Client: The target is thioredoxin from Hokovirus HKV1: MYKLVETEEEFEDIVMNGEYDHICINFGTTFCSSCKIFQPIYESVSNMEKYKNIAFLKINMDKVDNVGELYNINKWPTIILLDKGDLKTTYNPYICYDKTLEKFEEYLCILNNDDLVNDSSDDF

The starting nanobody, numbered sequentially along its chain, is: QVQLVESGGGLVQAGGSLRLSCAASGFVVSRFDMYWYRQAPGKEREWVAAIIRGDGSTEYADSVKGRFTISRDNAKNTVYLQMNSLKPEDTAVYYCYVKFLREYWGQGTQVTVSA

This is the structural model for those sequences.
Amino acid sequence: MYKLVETEEEFEDIVMNGEYDHICINFGTTFCSSCKIFQPIYESVSNMEKYKNIAFLKINMDKVDNVGELYNINKWPTIILLDKGDLKTTYNPYICYDKTLEKFEEYLCILNNDDLVNDSSDDF
Amino acid sequence: QVQLVESGGGLVQAGGSLRLSCAASGFVVSRFDMYWYRQAPGKEREWVAAIIRGDGSTEYADSVKGRFTISRDNAKNTVYLQMNSLKPEDTAVYYCYVKFLREYWGQGTQVTVSA
Repeated sequence: MYKLVETEEEFEDIVMNGEYDHICINFGTTFCSSCKIFQPIYESVSNMEKYKNIAFLKINMDKVDNVGELYNINKWPTIILLDKGDLKTTYNPYICYDKTLEKFEEYLCILNNDDLVNDSSDDF
Repeated sequence: QVQLVESGGGLVQAGGSLRLSCAASGFVVSRFDMYWYRQAPGKEREWVAAIIRGDGSTEYADSVKGRFTISRDNAKNTVYLQMNSLKPEDTAVYYCYVKFLREYWGQGTQVTVSA
């Protein structure tokens, strides 16, 4: 299940409370056709049992723009992964109808395969 | 509901020591930069020490270097300020502080250093 985040305060509370180590955030806008195509894929992946320990969030930049500015989001859709509050990676899904789900799941494998993450997280 | 609660202040003679505690709730202290500030009577609030998220590297104001040590206990979700070789000019209310998007301050704890 993903959560639609509608305020900066709501976003802050989710990141700060520490309930999830891994947070996946989908940034989009109201008039983004690629975002509409990606939406059912994002929802489907967010419901998979193997990702139950990831918080899946969605942010509409038309309504909550300060969070996207914090992470320098200027394309849509853009996916970011946070690990223990720190930005780990950024991903811009290329919408290809027969591969989009596979590519998104491949991206999420970065969280499960920590050979790129040392004790010191990236500084973002 | 982010909350910071300071304790451990009191009256101490010059040259003495105190340890301040900042018990945090509603967030994980190791994931955010944590700060101590102080405010002496009639003065502006000033930064004292910081402990950086993740690796726990520390930074100090020049006036307290070598005398104060900031630390944290992640299991207790608590940040400490060990204050040694205290001077009358260290007399202040000491505040714990964190910011991610919004600023959060504790209520403060009074430290009084008598000559």

Consultant: Every structure and binding effect discussed here is computed rather than measured.

Client: Does binding get worse or better with Gly26Ser in the binder?

Consultant: Most likely neither, by the prediction. Gly26 in CDR1 only grazes target Met16 and Asn17, and serine does the same, so we keep glycine.

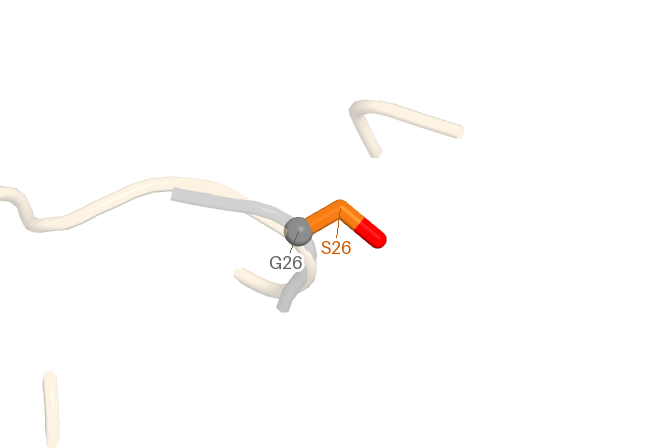
Gly26Ser, with no target residue near enough to draw; close-ups show old side chains in gray, new ones in orange and target residues in blue. Each close-up shows one of several predicted models, with close polar atoms joined by dashes; the discussion ignores those that don't recur across predictions.

Client: Rank Phe100Thr against the best design so far: which binds more strongly?

Consultant: The best design so far, by a wide predicted margin. Its CDR3 Phe100 rests against target Phe11, Glu12, Val15, Met16 and Leu70, a largely hydrophobic patch. With threonine, no reliable pose emerges. A small polar side chain probably cannot cover that surface.

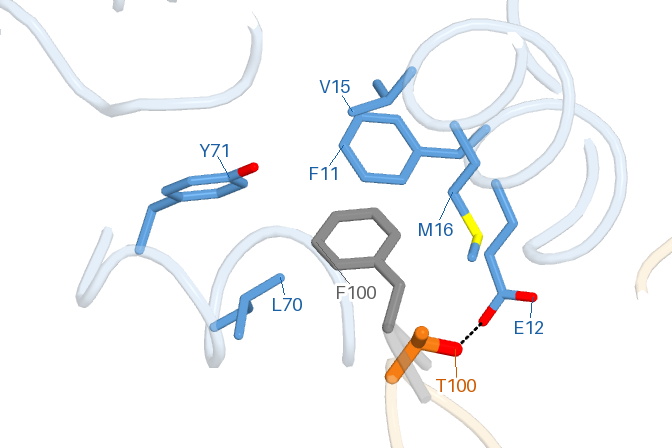
Phe100Thr with target Phe11, Glu12, Val15, Met16, Leu70 and Tyr71.

Client: How would Phe100Trp change engagement with the target?

Consultant: It is predicted to weaken engagement. Tryptophan keeps phenylalanine's contacts with target Phe11, Glu12, Val15 and Met16 but misses Leu70. Shape seems to matter here as well as hydrophobic bulk.

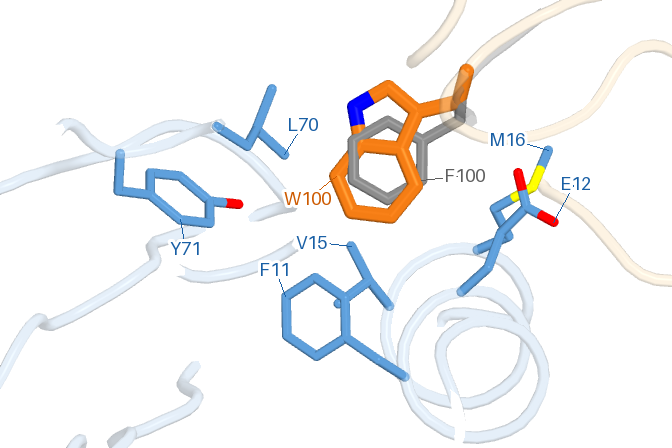
Phe100Trp with target Phe11, Glu12, Val15, Met16, Leu70 and Tyr71.

Client: How does Phe32Leu/Arg53His change affinity?

Consultant: It probably lowers it, in the model. Leucine in CDR1 still touches target Met16, but the binder's framework Val2 loses its contact there. In CDR2, Arg53's salt bridge to target Asp86 becomes a hydrogen bond from histidine. Either replacement could be responsible.

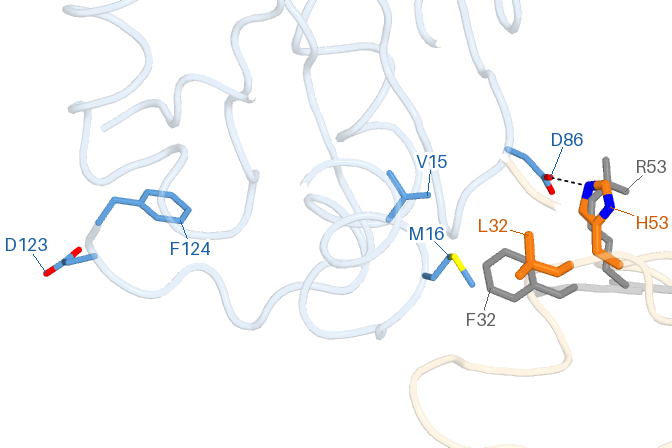
Phe32Leu/Arg53His with target Val15, Met16, Asp86, Asp123 and Phe124.

Client: Is binding worse or better with Tyr104Ser?

Consultant: Worse, the prediction says. Tyr104 in CDR3 lies against target Glu12 and hydrogen-bonds to it, whereas serine makes no lasting contact. It has a hydroxyl too, but apparently lacks the reach.

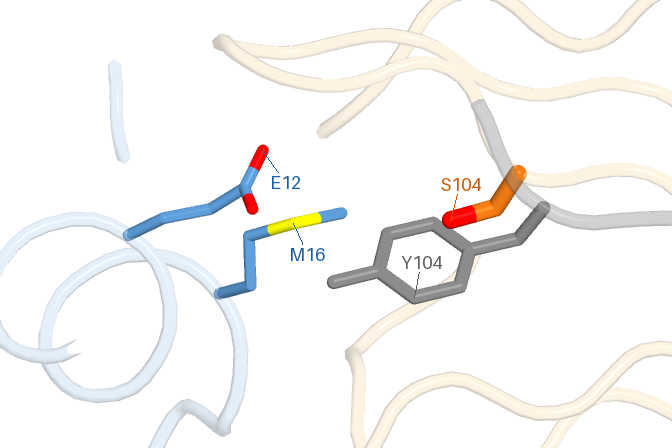
Tyr104Ser with target Glu12 and Met16.

Client: Which binds more strongly, Arg31Lys or the best design so far?

Consultant: The best design so far is predicted to be much stronger. Its CDR1 Arg31 forms a salt bridge with target Asp21, hydrogen-bonds to the Tyr20 backbone and leans on Lys84. The lysine design has no dependable pose. Positive charge alone seems insufficient; arginine's broad, flat end may matter.

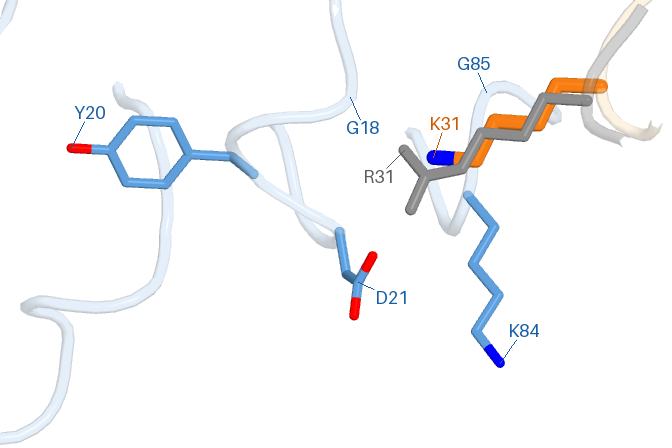
Arg31Lys with target Gly18, Tyr20, Asp21, Lys84 and Gly85.

Client: How would Arg31Thr change engagement?

Consultant: It greatly weakens modelled engagement. Threonine still meets target Lys84 but gives up the bonds to Tyr20 and Asp21, and binder Val28 loses its backbone hydrogen bond with target Met16. Threonine is probably too small to span these target loops.

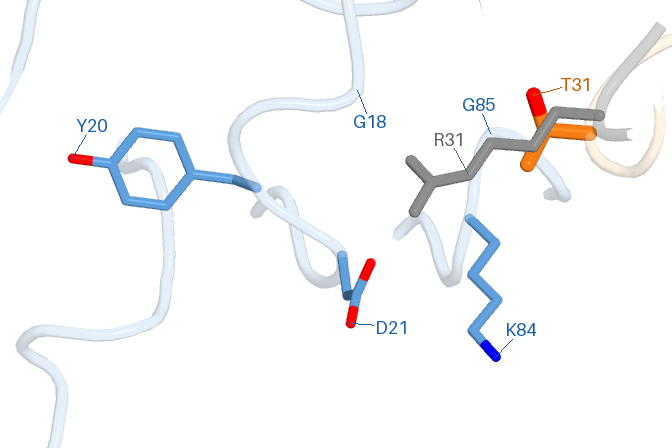
Arg31Thr with target Gly18, Tyr20, Asp21, Lys84 and Gly85.

Client: What does Phe32Ile do to affinity?

Consultant: It lowers predicted affinity. Isoleucine retains the contact with target Met16, yet binder Val2 loses its own, as in the leucine design. The aromatic ring may help organize the binder around that methionine.

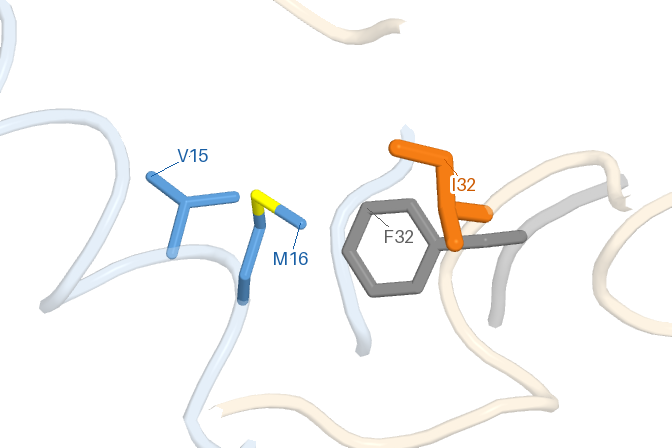
Phe32Ile with target Val15 and Met16.

Client: Does binding get worse or better with Gly26Ser/Arg102Tyr?

Consultant: Most likely neither, as computed, so neither replacement stays. Ser26 remains peripheral. In CDR3, tyrosine trades arginine's salt bridges with target Glu12 and Asp13 for hydrogen bonds to Glu8 and Glu9, keeping the packing and the backbone bond to Glu12. Binder Arg53 also settles against target Asp86. This acidic helix seems to accept a neutral hydrogen-bond donor.

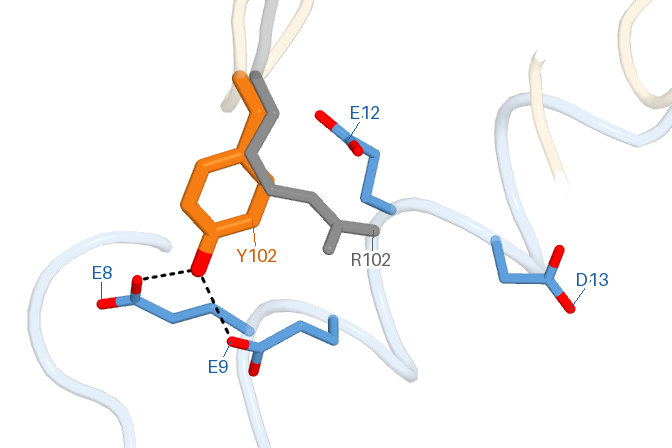
Arg102Tyr with target Glu8, Glu9, Glu12 and Asp13.

Client: How does Leu101Ile rank against the best design so far?

Consultant: The variant appears stronger in the prediction and becomes the best design so far. Both CDR3 residues contact target Glu8, Phe11 and Glu12, with a backbone hydrogen bond to Glu12. Binder Val28 actually loses its backbone bond to target Met16, so the contacts don't explain the gain. Isoleucine's branching next to the backbone might steady the loop.

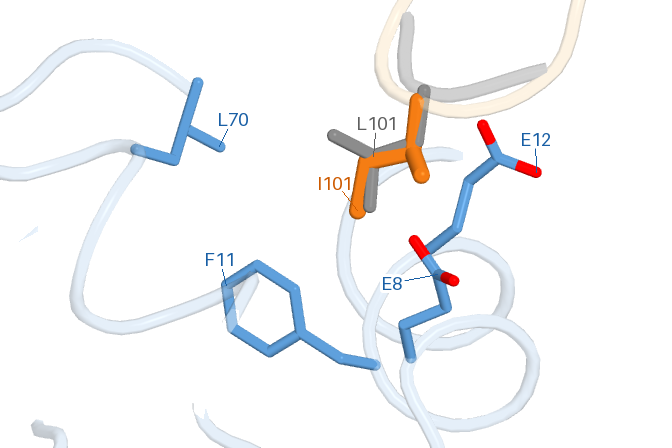
Leu101Ile with target Glu8, Phe11, Glu12 and Leu70.

Client: How would Phe32Arg change engagement?

Consultant: It is expected to weaken engagement sharply. Arginine still touches target Met16, but binder Tyr104 loses a contact it has there in the best design so far. Binder Val28 regains its backbone bond, and binder Arg31 gains contacts with target Gly18 and Tyr20, so lost contacts hardly explain the drop. A charge beside hydrophobic Met16 may be costly.

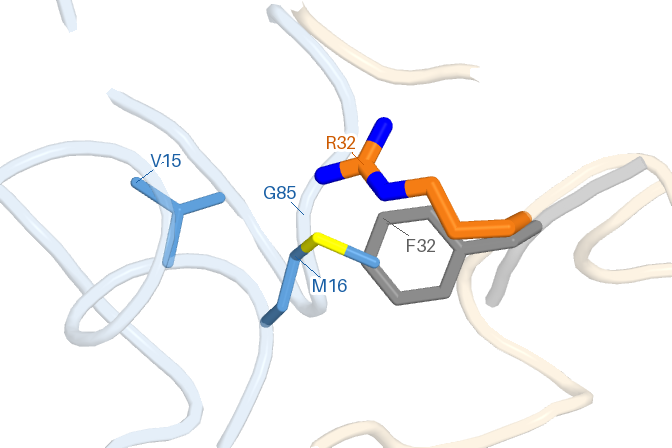
Phe32Arg with target Val15, Met16 and Gly85.

Client: How does Ile101Pro change affinity?

Consultant: It lowers predicted affinity greatly, leaving no trustworthy pose. Proline has no backbone NH and restricts the loop's shape, so it probably disrupts both isoleucine's backbone bond to target Glu12 and its fit against Glu8 and Phe11.

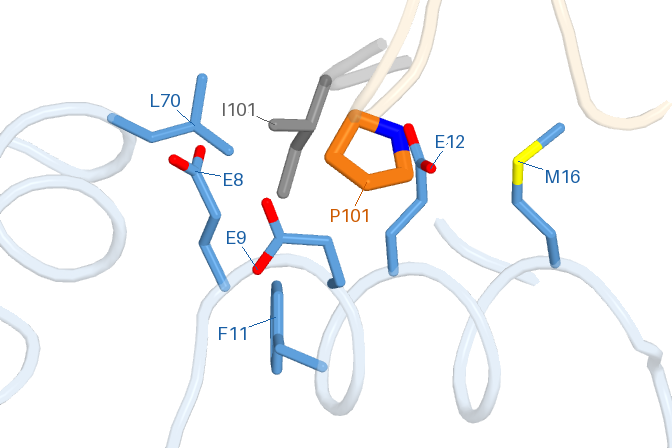
Ile101Pro, laid onto the earlier design's pose, with target Glu8, Glu9, Phe11, Glu12, Met16 and Leu70.

Client: Is binding worse or better with Phe27Met?

Consultant: Better, most likely, in the model, and we carry it forward alongside Ile101. Methionine in CDR1 contacts target Met16, as phenylalanine does. Nearby, binder Val28 and Arg31 recover their hydrogen bonds to the backbones of target Met16 and Tyr20, and binder Phe32 reaches target Val15. A flexible hydrophobic chain may let the loop seat better.

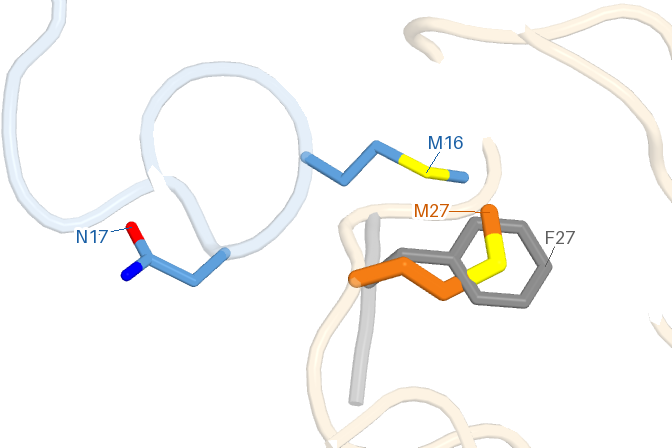
Phe27Met with target Met16 and Asn17.

Client: Rank Arg31Trp/Tyr104His against the best design so far.

Consultant: The variant is predicted to bind more strongly, so we keep both replacements. Tryptophan gives up the salt bridge to target Asp21 and the bond to Tyr20, lying instead across Gly18, Asp21 and Lys84. Histidine preserves tyrosine's hydrogen bond and packing with target Glu12, but not its Met16 contact, and binder Phe32 leaves target Val15. A broad, flat side chain may suit position 31 even without charge, though neither replacement can be credited alone.

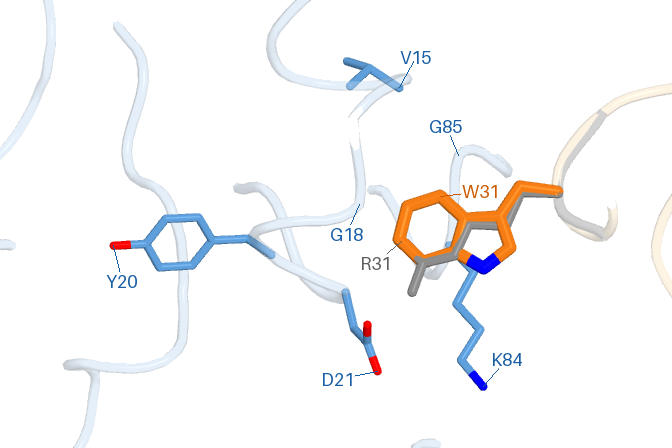
Arg31Trp, with the old binder laid onto the new pose, near target Val15, Gly18, Tyr20, Asp21, Lys84 and Gly85.

Client: How would Ile101Tyr change engagement?

Consultant: It weakens predicted engagement. Isoleucine by now touches target Leu70 as well as Phe11. Tyrosine loses both and hydrogen-bonds to target Asn66, while staying in contact with Glu8 and Glu12. The new polar bond apparently doesn't repay the lost hydrophobic fit.

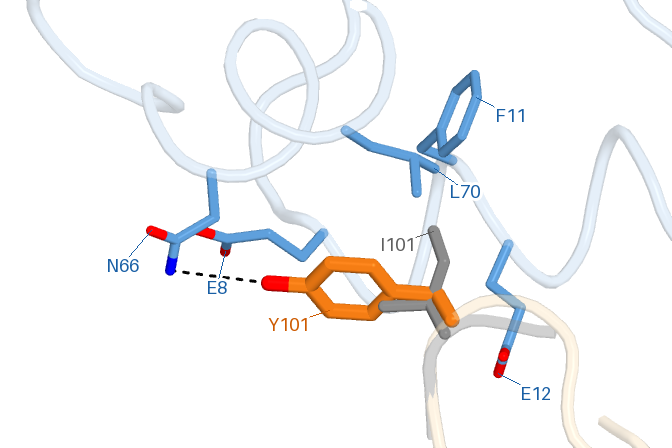
Ile101Tyr with target Glu8, Phe11, Glu12, Asn66 and Leu70.

Client: What does Arg102Pro/His104Phe do to affinity?

Consultant: It lowers computed affinity substantially. Proline loses arginine's salt bridges to target Glu9, Glu12 and Asp13, along with the backbone bond to Glu12. Phenylalanine touches target Glu12 and Met16 but cannot supply histidine's hydrogen bond. Binder Ile101 also lets go of target Glu12 and picks up Val67. Dismantling the network around Glu12 is the likely cause, with each replacement's share unknown.

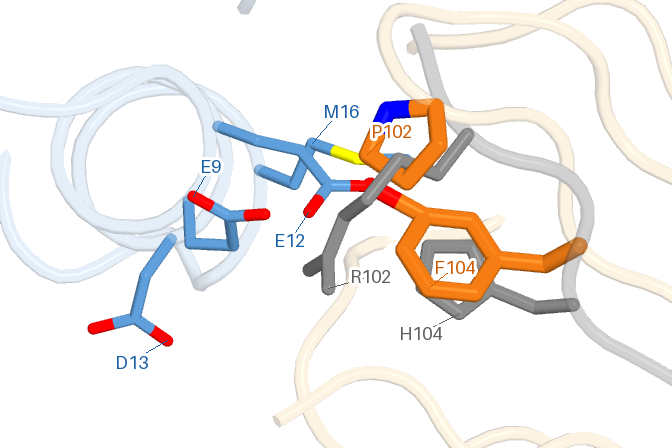
Arg102Pro/His104Phe with target Glu9, Glu12, Asp13 and Met16.

Client: Does binding get worse or better with Met27Ser?

Consultant: Worse, by the prediction. Where methionine rests on target Met16, serine only brushes Met16, Asn17 and Gly18. Binder Val28 now leans on that target methionine but loses its backbone bond to it. Position 27 seems to need a sizeable hydrophobic side chain.

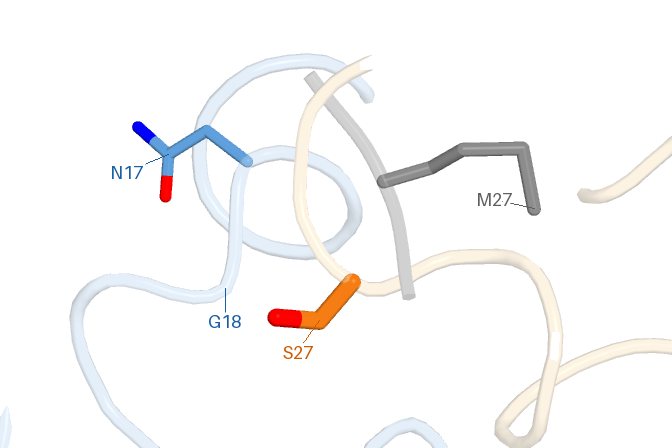
Met27Ser, with the old binder laid onto the new pose, near target Asn17 and Gly18.

Client: Which binds more strongly, Gly26Asn/Arg53Leu or the best design so far?

Consultant: The best design so far, according to the model. Asparagine, like glycine, merely skims target Met16 and Asn17. Leucine loses arginine's salt bridge and close packing with target Asp86. That loss is a plausible cause, but a cost from asparagine cannot be excluded.

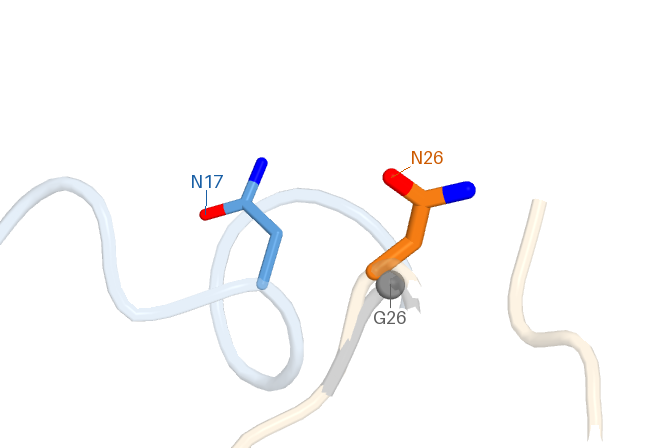
Gly26Asn with target Asn17.

Client: How would Ile101Thr change engagement?

Consultant: It leaves predicted engagement about unchanged, so isoleucine stays. Threonine loses target Leu70 but keeps Phe11 and the backbone bond to Glu12, and adds hydrogen bonds to Glu8 and Glu12. These may offset the lost packing, and threonine shares isoleucine's branching.

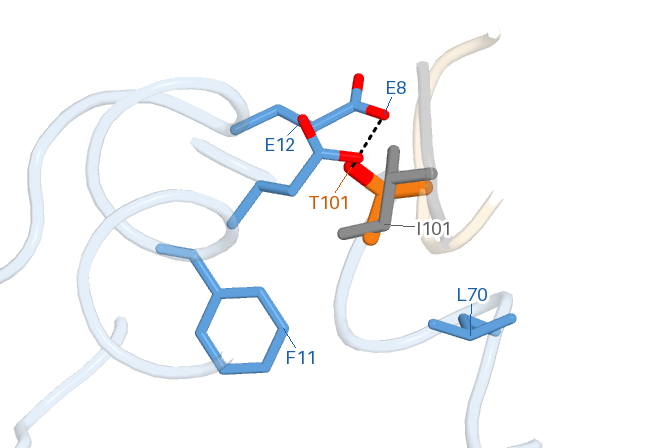
Ile101Thr with target Glu8, Phe11, Glu12 and Leu70.

Client: Which design is best overall?

Consultant: Phe27Met/Arg31Trp/Leu101Ile/Tyr104His, which is predicted to bind far better than the start, with a confidently modelled interface. Its sequence is: QVQLVESGGGLVQAGGSLRLSCAASGMVVSWFDMYWYRQAPGKEREWVAAIIRGDGSTEYADSVKGRFTISRDNAKNTVYLQMNSLKPEDTAVYYCYVKFIREHWGQGTQVTVSA

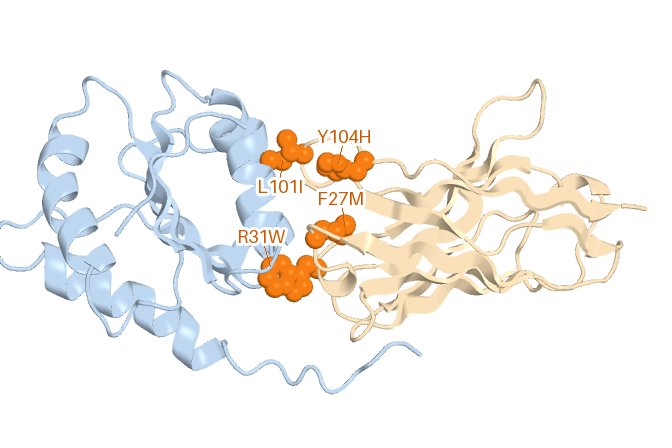
The whole final complex, with the target pale blue, the binder pale orange and side chains that differ from the start as orange spheres.

Client: What does this target want from a binder?

Consultant: The predictions favor hydrophobic cover for the target helix around Phe11, Val15 and Met16. Binder position 100 does best with phenylalanine, ahead of tryptophan and far ahead of threonine. Target Met16 is also enclosed by binder Val2, Met27, Phe32 and Val98, with a backbone bond from Val28. Flexible methionine is preferred at 27, and the aromatic ring at 32.

They also favor hydrogen-bond donors for the helix's acidic residues, especially target Glu12. That means free backbone NH groups at binder 101 and 102, compact, branched isoleucine or threonine at 101, arginine or tyrosine at 102, and a hydrogen-bonding ring such as histidine or tyrosine at 104.

Against the target's loops, binder position 31 appears to want a large, flat group: arginine, or tryptophan, which is seen only alongside His104. Arg53 opposite target Asp86 looks worth keeping, though its replacements all come paired with others. Binder position 26 tolerates serine without gain.

The predictions argue against proline in the binder's 101–102 stretch, tyrosine at 101, serine at 27 or 104, lysine or threonine at 31, and isoleucine or, above all, arginine at 32.